The binder covered a mostly nonpolar patch of beta strands on its target, a potassium transporter peripheral membrane component from an unclassified Candidatus Hydrogenedentes bacterium, or possibly one domain of that protein. Loops bearing arginines bordered the patch on one side, and a helix lay nearby.

Target sequence: MRSDAMVAQAEAYENLSRKAAMTLESATVHAGAVLANVSVRNANFPEEAILGAIRRGSATVVPRGSTLIHPGDELILLTTQEKSPQIREWLTEKTQ

Starting binder, a helical miniprotein of 87 residues: MSERDEELFEILFEAMKKFAKALADDEPDEVLRRRFKKVINALRAIKKSGPDASAELRAMAPNFASILAIYGLEDPEALEEVREFLS

In silico complex, binder last:
């Protein structure tokens, strides 16, 4: 019979592996959204997310602190798979 | 992921966070290049591990490289450094 400790340890290893997986979350900034016309510095992106790029039409913009987020921009964030639902919720709230 | 995989991932993710923060803080190019190099070195460590690094860790590297390549649109030398990790 497997011990409960062995089962719990296997589950912990699976959780660590899932936590380490990376994914991209993206959203388009709608006119009137909280992030529209806000600088990257002032956007207060969650600590668990890395703003990697802003797609503006066919161009890609480097997200410096002084970069102003425009309506219509697509924000591309890198995060862990574990935190992805929280980041997606944050993005929806701030971009819709 | 193994303990080694977790160590490599942590180094890479923390280096990328520091680079992104330096961008968001509008740090001087000297600082940005130093942070960029840390991410590149972390990616190189994963590549040198080859099959010893898990498939999951190796699959993450292109996402990081793609983000660094965005910075390379404004710094051709940086773009050259990241190129080996995009293919």
């Amino acid at each position: 019979m497997r011990s409960d400790a062995m089962v719990a340890q296997a589950e912990a290893y699976e959780n660590l592996s899932r936590k380490a997986a990376m994914t991209l979350e993206s959203a388009t900034v709608h006119a009137g959204a909280v992030l529209a016309n806000v600088s990257v510095r002032n956007a207060n992106f969650p600590e668990e997310a890395i703003l990697g790029a802003i797609r503006r039409g066919s161009a890609t913009v480097v997200p410096r602190g002084s970069t102003l987020i425009h309506p219509g921009d697509e924000l591309i964030l890198l995060t862990t798979q574990e935190k992805s639902p929280q980041i997606r919720e944050w993005l929806t709230e701030k971009t819709q | 992921m193994s303990e080694r995989d977790e160590e490599l991932f942590e180094i890479l993710f923390e280096a990328m966070k520091k680079f992104a923060k330096a961008l968001a803080d509008d740090e001087p190019d000297e600082v940005l290049r130093r942070r960029f190099k840390k991410v590149i070195n972390a990616l190189r460590a994963i590549k040198k591990s080859g099959p010893d690094a898990s498939a999951e860790l190796r699959a993450m590297a292109p996402n990081f490289a793609s983000i660094l390549a965005i910075y390379g649109l404004e710094d051709p030398e940086a773009l050259e450094e990241v190129r080996e990790f995009l293919s």

All structures and binding outcomes here were predicted by computation, and none was checked by experiment. At the outset, the binder's first and third helices lay across target Met22, Ile50 and Leu78, while its Asp26 and Glu74 paired with target Arg41 and Arg64. Each round made substitutions in the current lead and was judged against it.

The first round put tyrosine in place of Phe64, in the binder's third helix, and predicted affinity rose. The ring kept target Leu78 but left Met22, and the binder shifted to reach target Thr23 and Leu16. The added hydroxyl had no evident partner, so the new seating may explain the gain. This became the current lead.

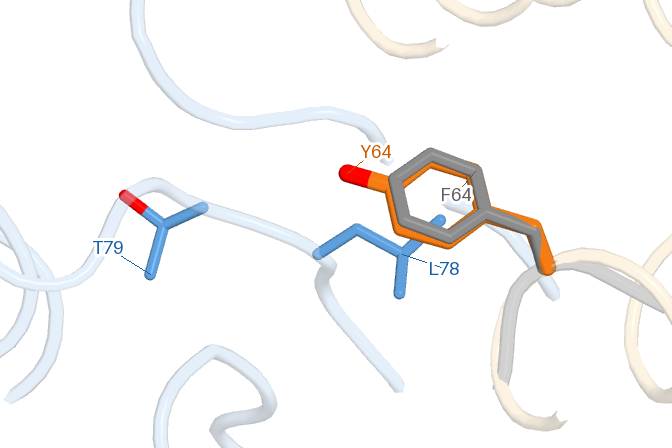
Tyrosine (new, orange) in place of Phe64 (old, gray), with target Leu78 and Thr79 in blue. In every panel, a dashed line is a polar contact in that particular model; the text counts only contacts that most of the models share.

Leucine in place of Glu3, early in the first helix, gave much lower predicted affinity. Neither side chain held a steady contact with the target. The binder moved and its Met16 lost target Ile50, but the contacts do not explain so large a drop.

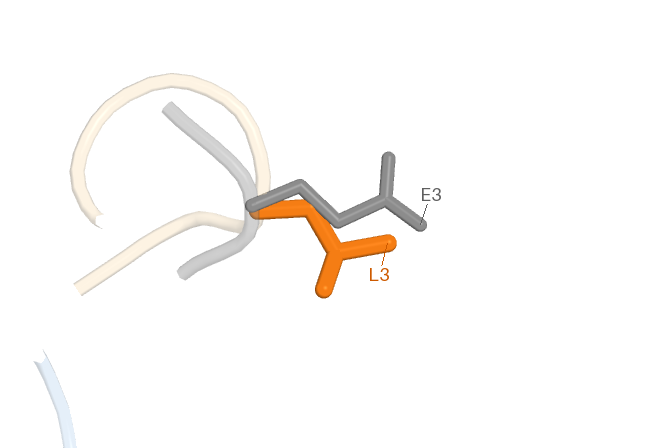
Leucine in place of Glu3, with no target residue near enough to draw.

Alanine in place of Glu56 and aspartate in place of Ser66, both in the third helix, raised predicted affinity. Glu56 had rested on target Met22, whereas in the shifted pose Ala56 met target Ala12 and Leu16. Ser66 had touched those two, but Asp66 had no steady partner. A small nonpolar residue plausibly suited that surface, though the two effects could not be separated. Both were carried forward.

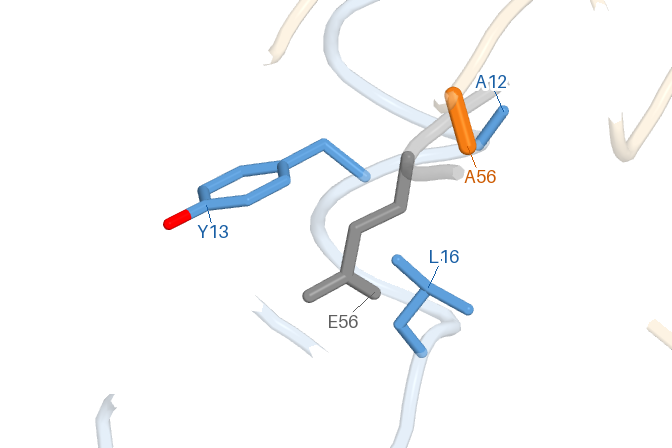
Alanine in place of Glu56, beside target Ala12, Tyr13 and Leu16.

With leucine in place of Ala20 in the first helix and lysine in place of Arg58 in the third, predicted affinity was essentially unchanged. Leu20 filled out against target Ile50 and Gly52, and Lys58 kept the contact with target Gln9. Binder Phe13 lost target Ile50, so packing may simply have been traded. Neither substitution was kept.

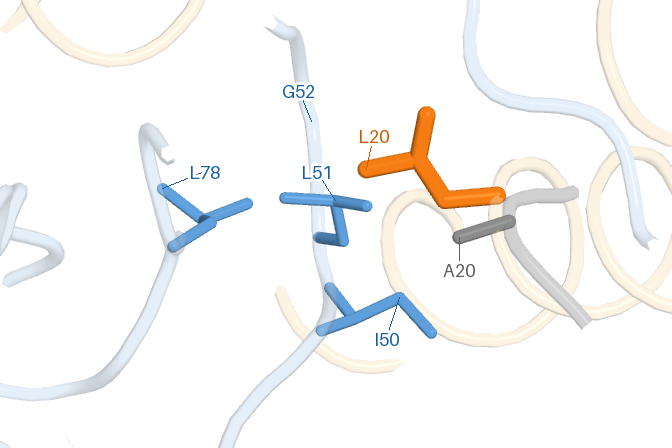
Leucine in place of Ala20, near target Ile50, Leu51, Gly52 and Leu78.

Next came alanine in place of Glu6 in the first helix and isoleucine in place of Met60 in the third, and predicted affinity fell sharply. Ala6 could not make glutamate's hydrogen bonds to target Ser17. As the binder shifted, Ile60 kept target Met22 and gained Leu78, but gave up Tyr13, Leu16 and Ala21. Either loss could have been responsible.

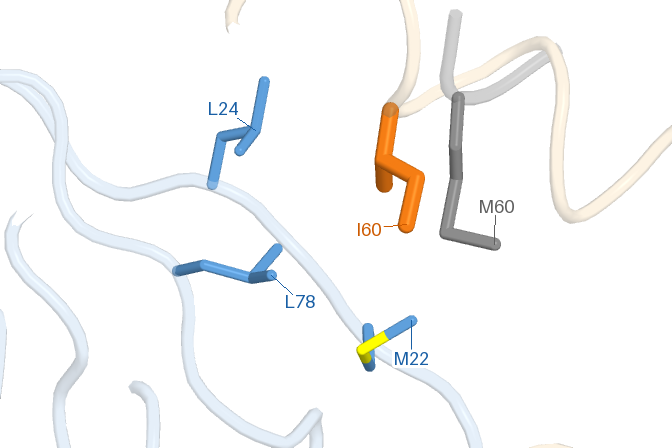
Isoleucine in place of Met60, with target Met22, Leu24 and Leu78.

Tyrosine in place of Phe13 in the first helix, with isoleucine in place of Asn63 in the third, lowered predicted affinity. Tyr13 gained a hydrogen bond to the backbone of target Glu48 but lost Leu78. Ile63 hardly reached the target and lacked asparagine's hydrogen bond to the Met22 backbone, a loss the new bond apparently did not offset.

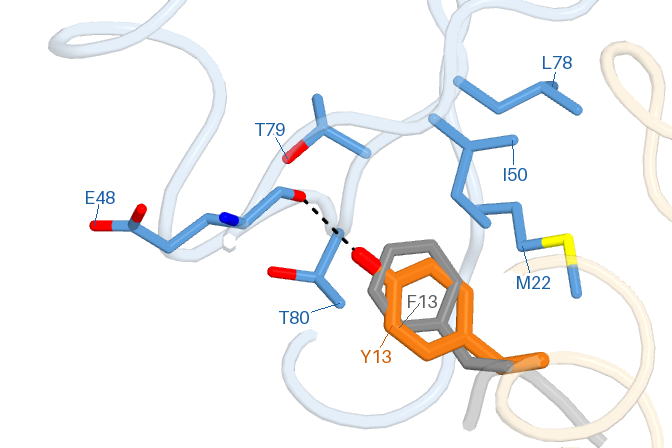
Tyrosine in place of Phe13, among target Met22, Glu48, Ile50 and Leu78.

Phenylalanine in place of Ala20, together with histidine in place of Asp26 in the loop after the first helix, left predicted affinity far lower. No reliable binding arrangement emerged. Asp26 had paired with target Arg41 and hydrogen bonded to the Gly65 and Ser66 backbone. Losing its charge, or crowding the interface with a ring at position 20, could account for the result.

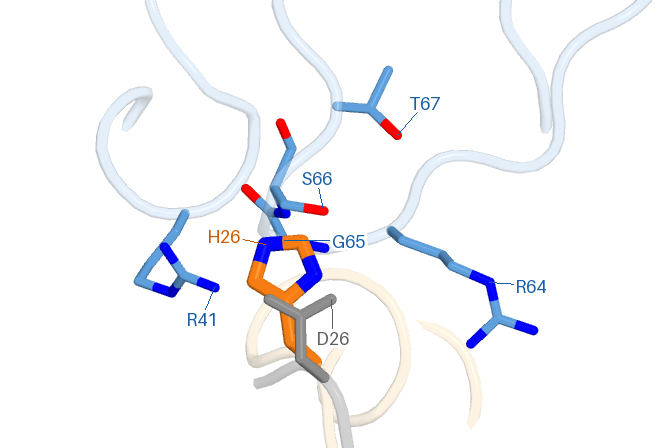
Histidine in place of Asp26, overlaid on the earlier pose by target Arg41, Gly65 and Ser66.

When leucine went in place of both Phe13 and Asn63, predicted affinity dropped steeply. The phenyl ring had spanned target Met22, Ile50, Leu78, Thr79 and Thr80, but the smaller Leu13 reached only Met22. Leu63 made no lasting contact, so the pair seemingly cost both broad packing and a polar anchor.

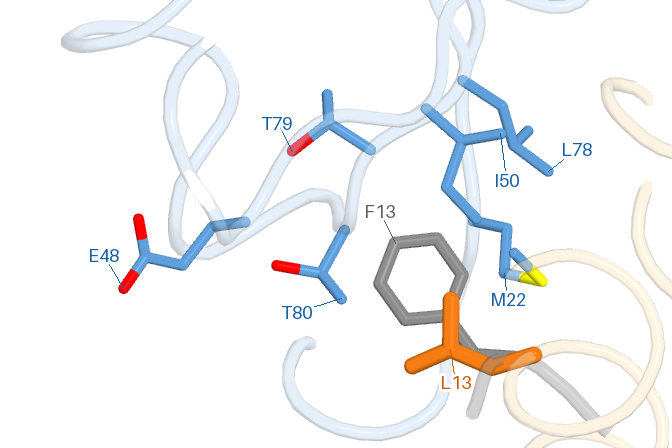
Leucine in place of Phe13, with target Met22, Ile50, Leu78 and Thr80.

Arginine in place of Lys17 in the first helix and glutamate in place of Asp26 made little difference to predicted affinity. Arg17 exchanged a hydrogen bond to the backbone of target Glu47 for a salt bridge with that residue, while Glu26 still paired with target Arg41. Preserving both charges probably preserved their roles. The current lead stayed as it was.

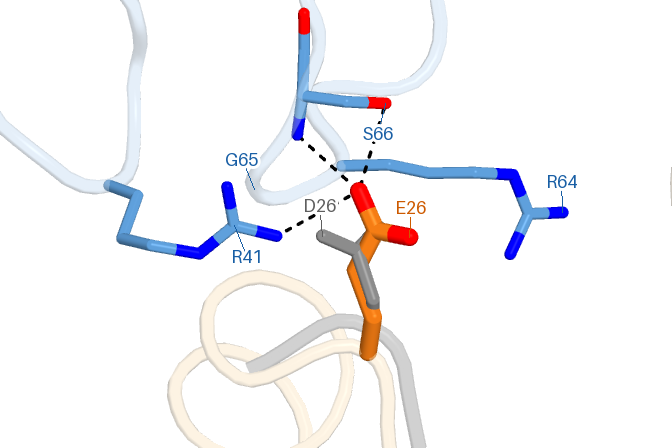
Glutamate in place of Asp26, by target Arg41, Gly65 and Ser66.

Alanine in place of Met16 in the first helix, combined with valine in place of Asn63, brought a large fall in predicted affinity. The short Ala16 lost target Leu78. Val63 picked up that residue and kept target Thr23 and Leu24, but its nonpolar side chain could not bond to the Met22 backbone. Both changes may have contributed.

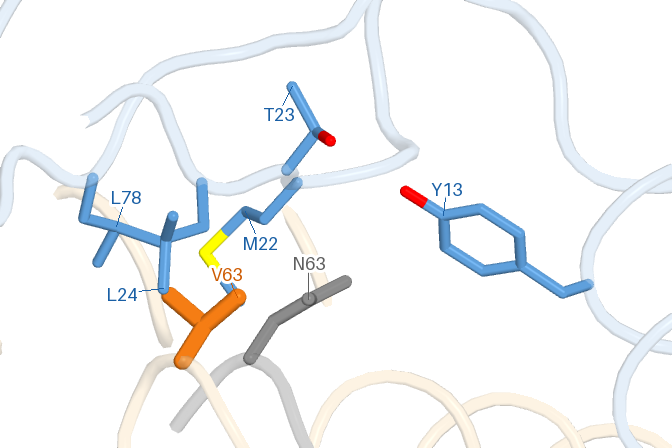
Valine in place of Asn63, near target Met22, Thr23, Leu24 and Leu78.

Phenylalanine in place of Leu12 and arginine in place of Ala24, both in the first helix, gave higher predicted affinity. Phe12 lay on target Met22 as leucine had, and Arg24, like alanine, only grazed the target. Binder Tyr71 gained a hydrogen bond to the backbone of target Leu51 and packed against Gly52. A broader ring and that indirect gain might both have helped, and the pair entered the current lead.

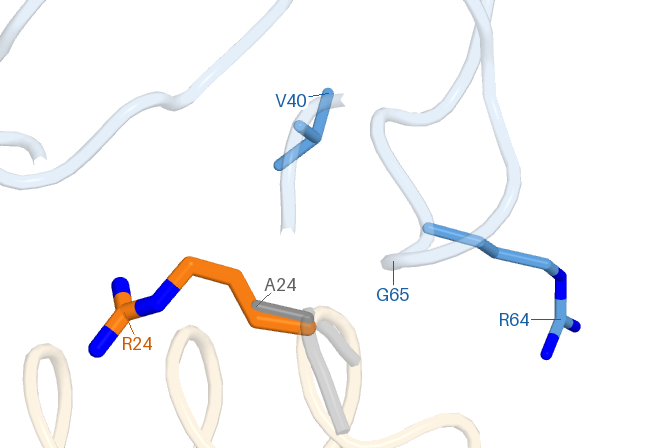
Arginine in place of Ala24, near target Val40, Arg64 and Gly65.

Isoleucine in place of Met60, this time alone, made predicted affinity much lower. Methionine had touched target Tyr13, Leu16, Ala21 and Met22, while isoleucine kept only Tyr13, and binder Tyr71 lost its hydrogen bond. Together with the earlier pairing, this suggested that the site needed a long, flexible side chain more than a short, branched one.

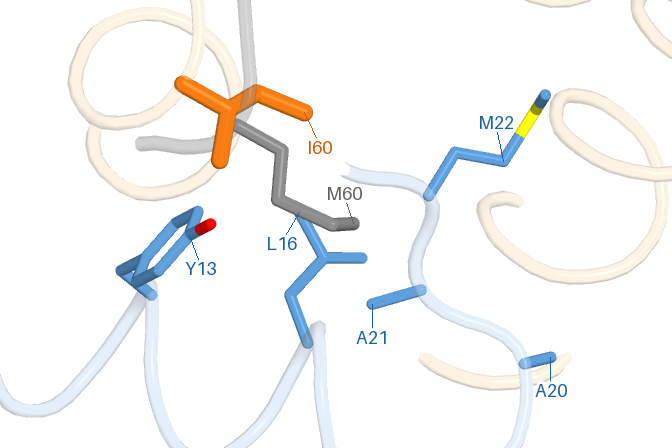
Isoleucine in place of Met60, with target Tyr13, Leu16, Ala21 and Met22.

A round with threonine in place of Arg24 and leucine in place of Ile67, in the third helix, reduced predicted affinity. Thr24 gained contact with target Val40 and a backbone hydrogen bond to Gly65, and Leu67 kept target Gly52 and Leu78. The likeliest visible cost was the loss of the bond between binder Tyr71 and target Leu51.

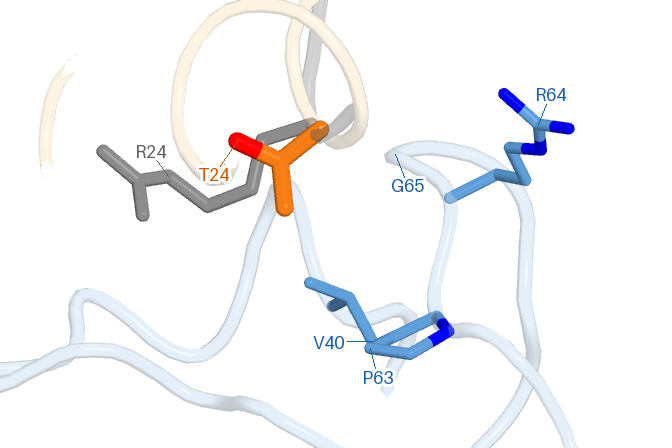
Threonine in place of Arg24, beside target Val40, Arg64 and Gly65.

Tyrosine in place of Met1 at the amino terminus and glutamine in place of Leu32 in the second helix sent predicted affinity far down. The binder had no dependable placement. Met1 had covered target Ala12 and Leu16, whereas Leu32 only brushed target Arg64. A polar residue at 32 might have disturbed the binder's own packing, but the cause remained unresolved.

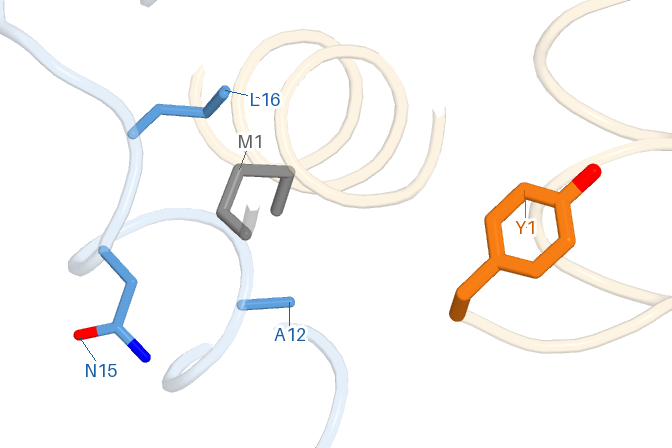
Tyrosine in place of Met1, overlaid on the earlier pose by target Ala12, Asn15 and Leu16.

After isoleucine went in place of Glu6 and asparagine in place of Glu10, both in the first helix, predicted affinity was far lower. Ile6 touched target Leu16 and Ala20 but lost the hydrogen bonds to Ser17, as alanine had. Position 10 stayed marginal, while binder Met1 and Phe9 left target Leu16. Glu6 may have been pinning this end of the helix.

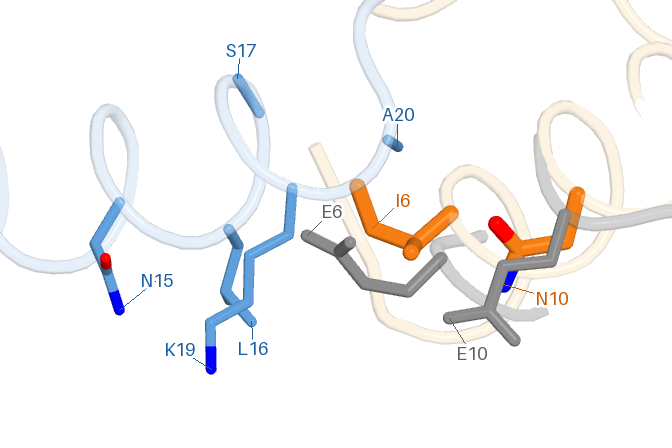
Isoleucine in place of Glu6 and asparagine in place of Glu10, along target Leu16, Ser17, Lys19 and Ala20.

Leucine in place of both Glu3 and Phe9 in the first helix lowered predicted affinity greatly. Leu3 scarcely met the target, Leu9 lost the ring's contact with target Leu16, and the shifted binder's Phe13 left target Ile50 and Leu78. Since Leu3 had already been costly alone, the drop could not be assigned to position 9.

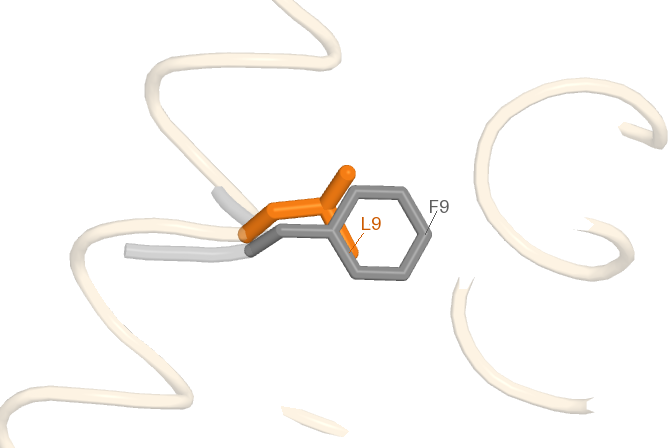
Leucine in place of Phe9, with no target residue within drawing range.

Isoleucine in place of Asn63, as a single substitution, gave lower predicted affinity. It retained packing against target Met22 and Thr23 and added Leu24, but lost the hydrogen bond to the Met22 backbone. Every nonpolar replacement here had removed that bond, which suggested that extra packing was a poor exchange for it.

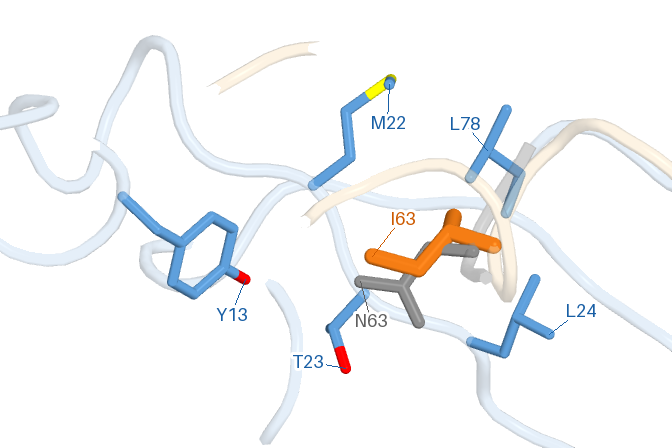
Isoleucine in place of Asn63, against target Met22, Thr23 and Leu24.

The best design carried Phe12, Arg24, Ala56, Tyr64 and Asp66. Its predicted affinity was far higher than that of the starting binder, and its interface was modelled with confidence.

Final sequence: MSERDEELFEIFFEAMKKFAKALRDDEPDEVLRRRFKKVINALRAIKKSGPDASAALRAMAPNYADILAIYGLEDPEALEEVREFLS

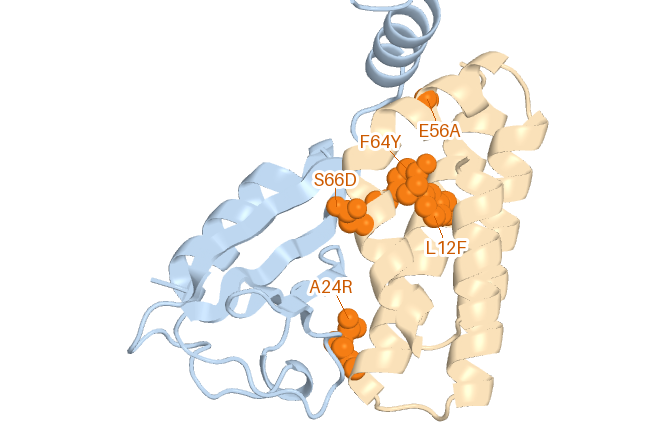
The final complex, with the target pale blue, the binder pale orange and the substituted side chains as orange spheres.

The predictions favored broad nonpolar cover of target Met22, Ile50 and Leu78, supplied by binder Phe12, Phe13 and Ile67. Toward the target's helix, they favored a flexible methionine at binder position 60 and a design with a small residue at 56. Polar anchors completed the interface: binder Asn63 and Tyr71 to the target backbone at Met22 and Leu51, Glu6 to target Ser17, a positive residue at 17 facing target Glu47, and acids at 26 and 74 facing target Arg41 and Arg64.

The clearest things to avoid, by these predictions, were isoleucine at binder position 60, nonpolar residues at 63 and leucine at 3. Shrinking Phe13 or Met16, or removing the acid at 6 or 26, also accompanied large predicted losses, though only in paired substitutions.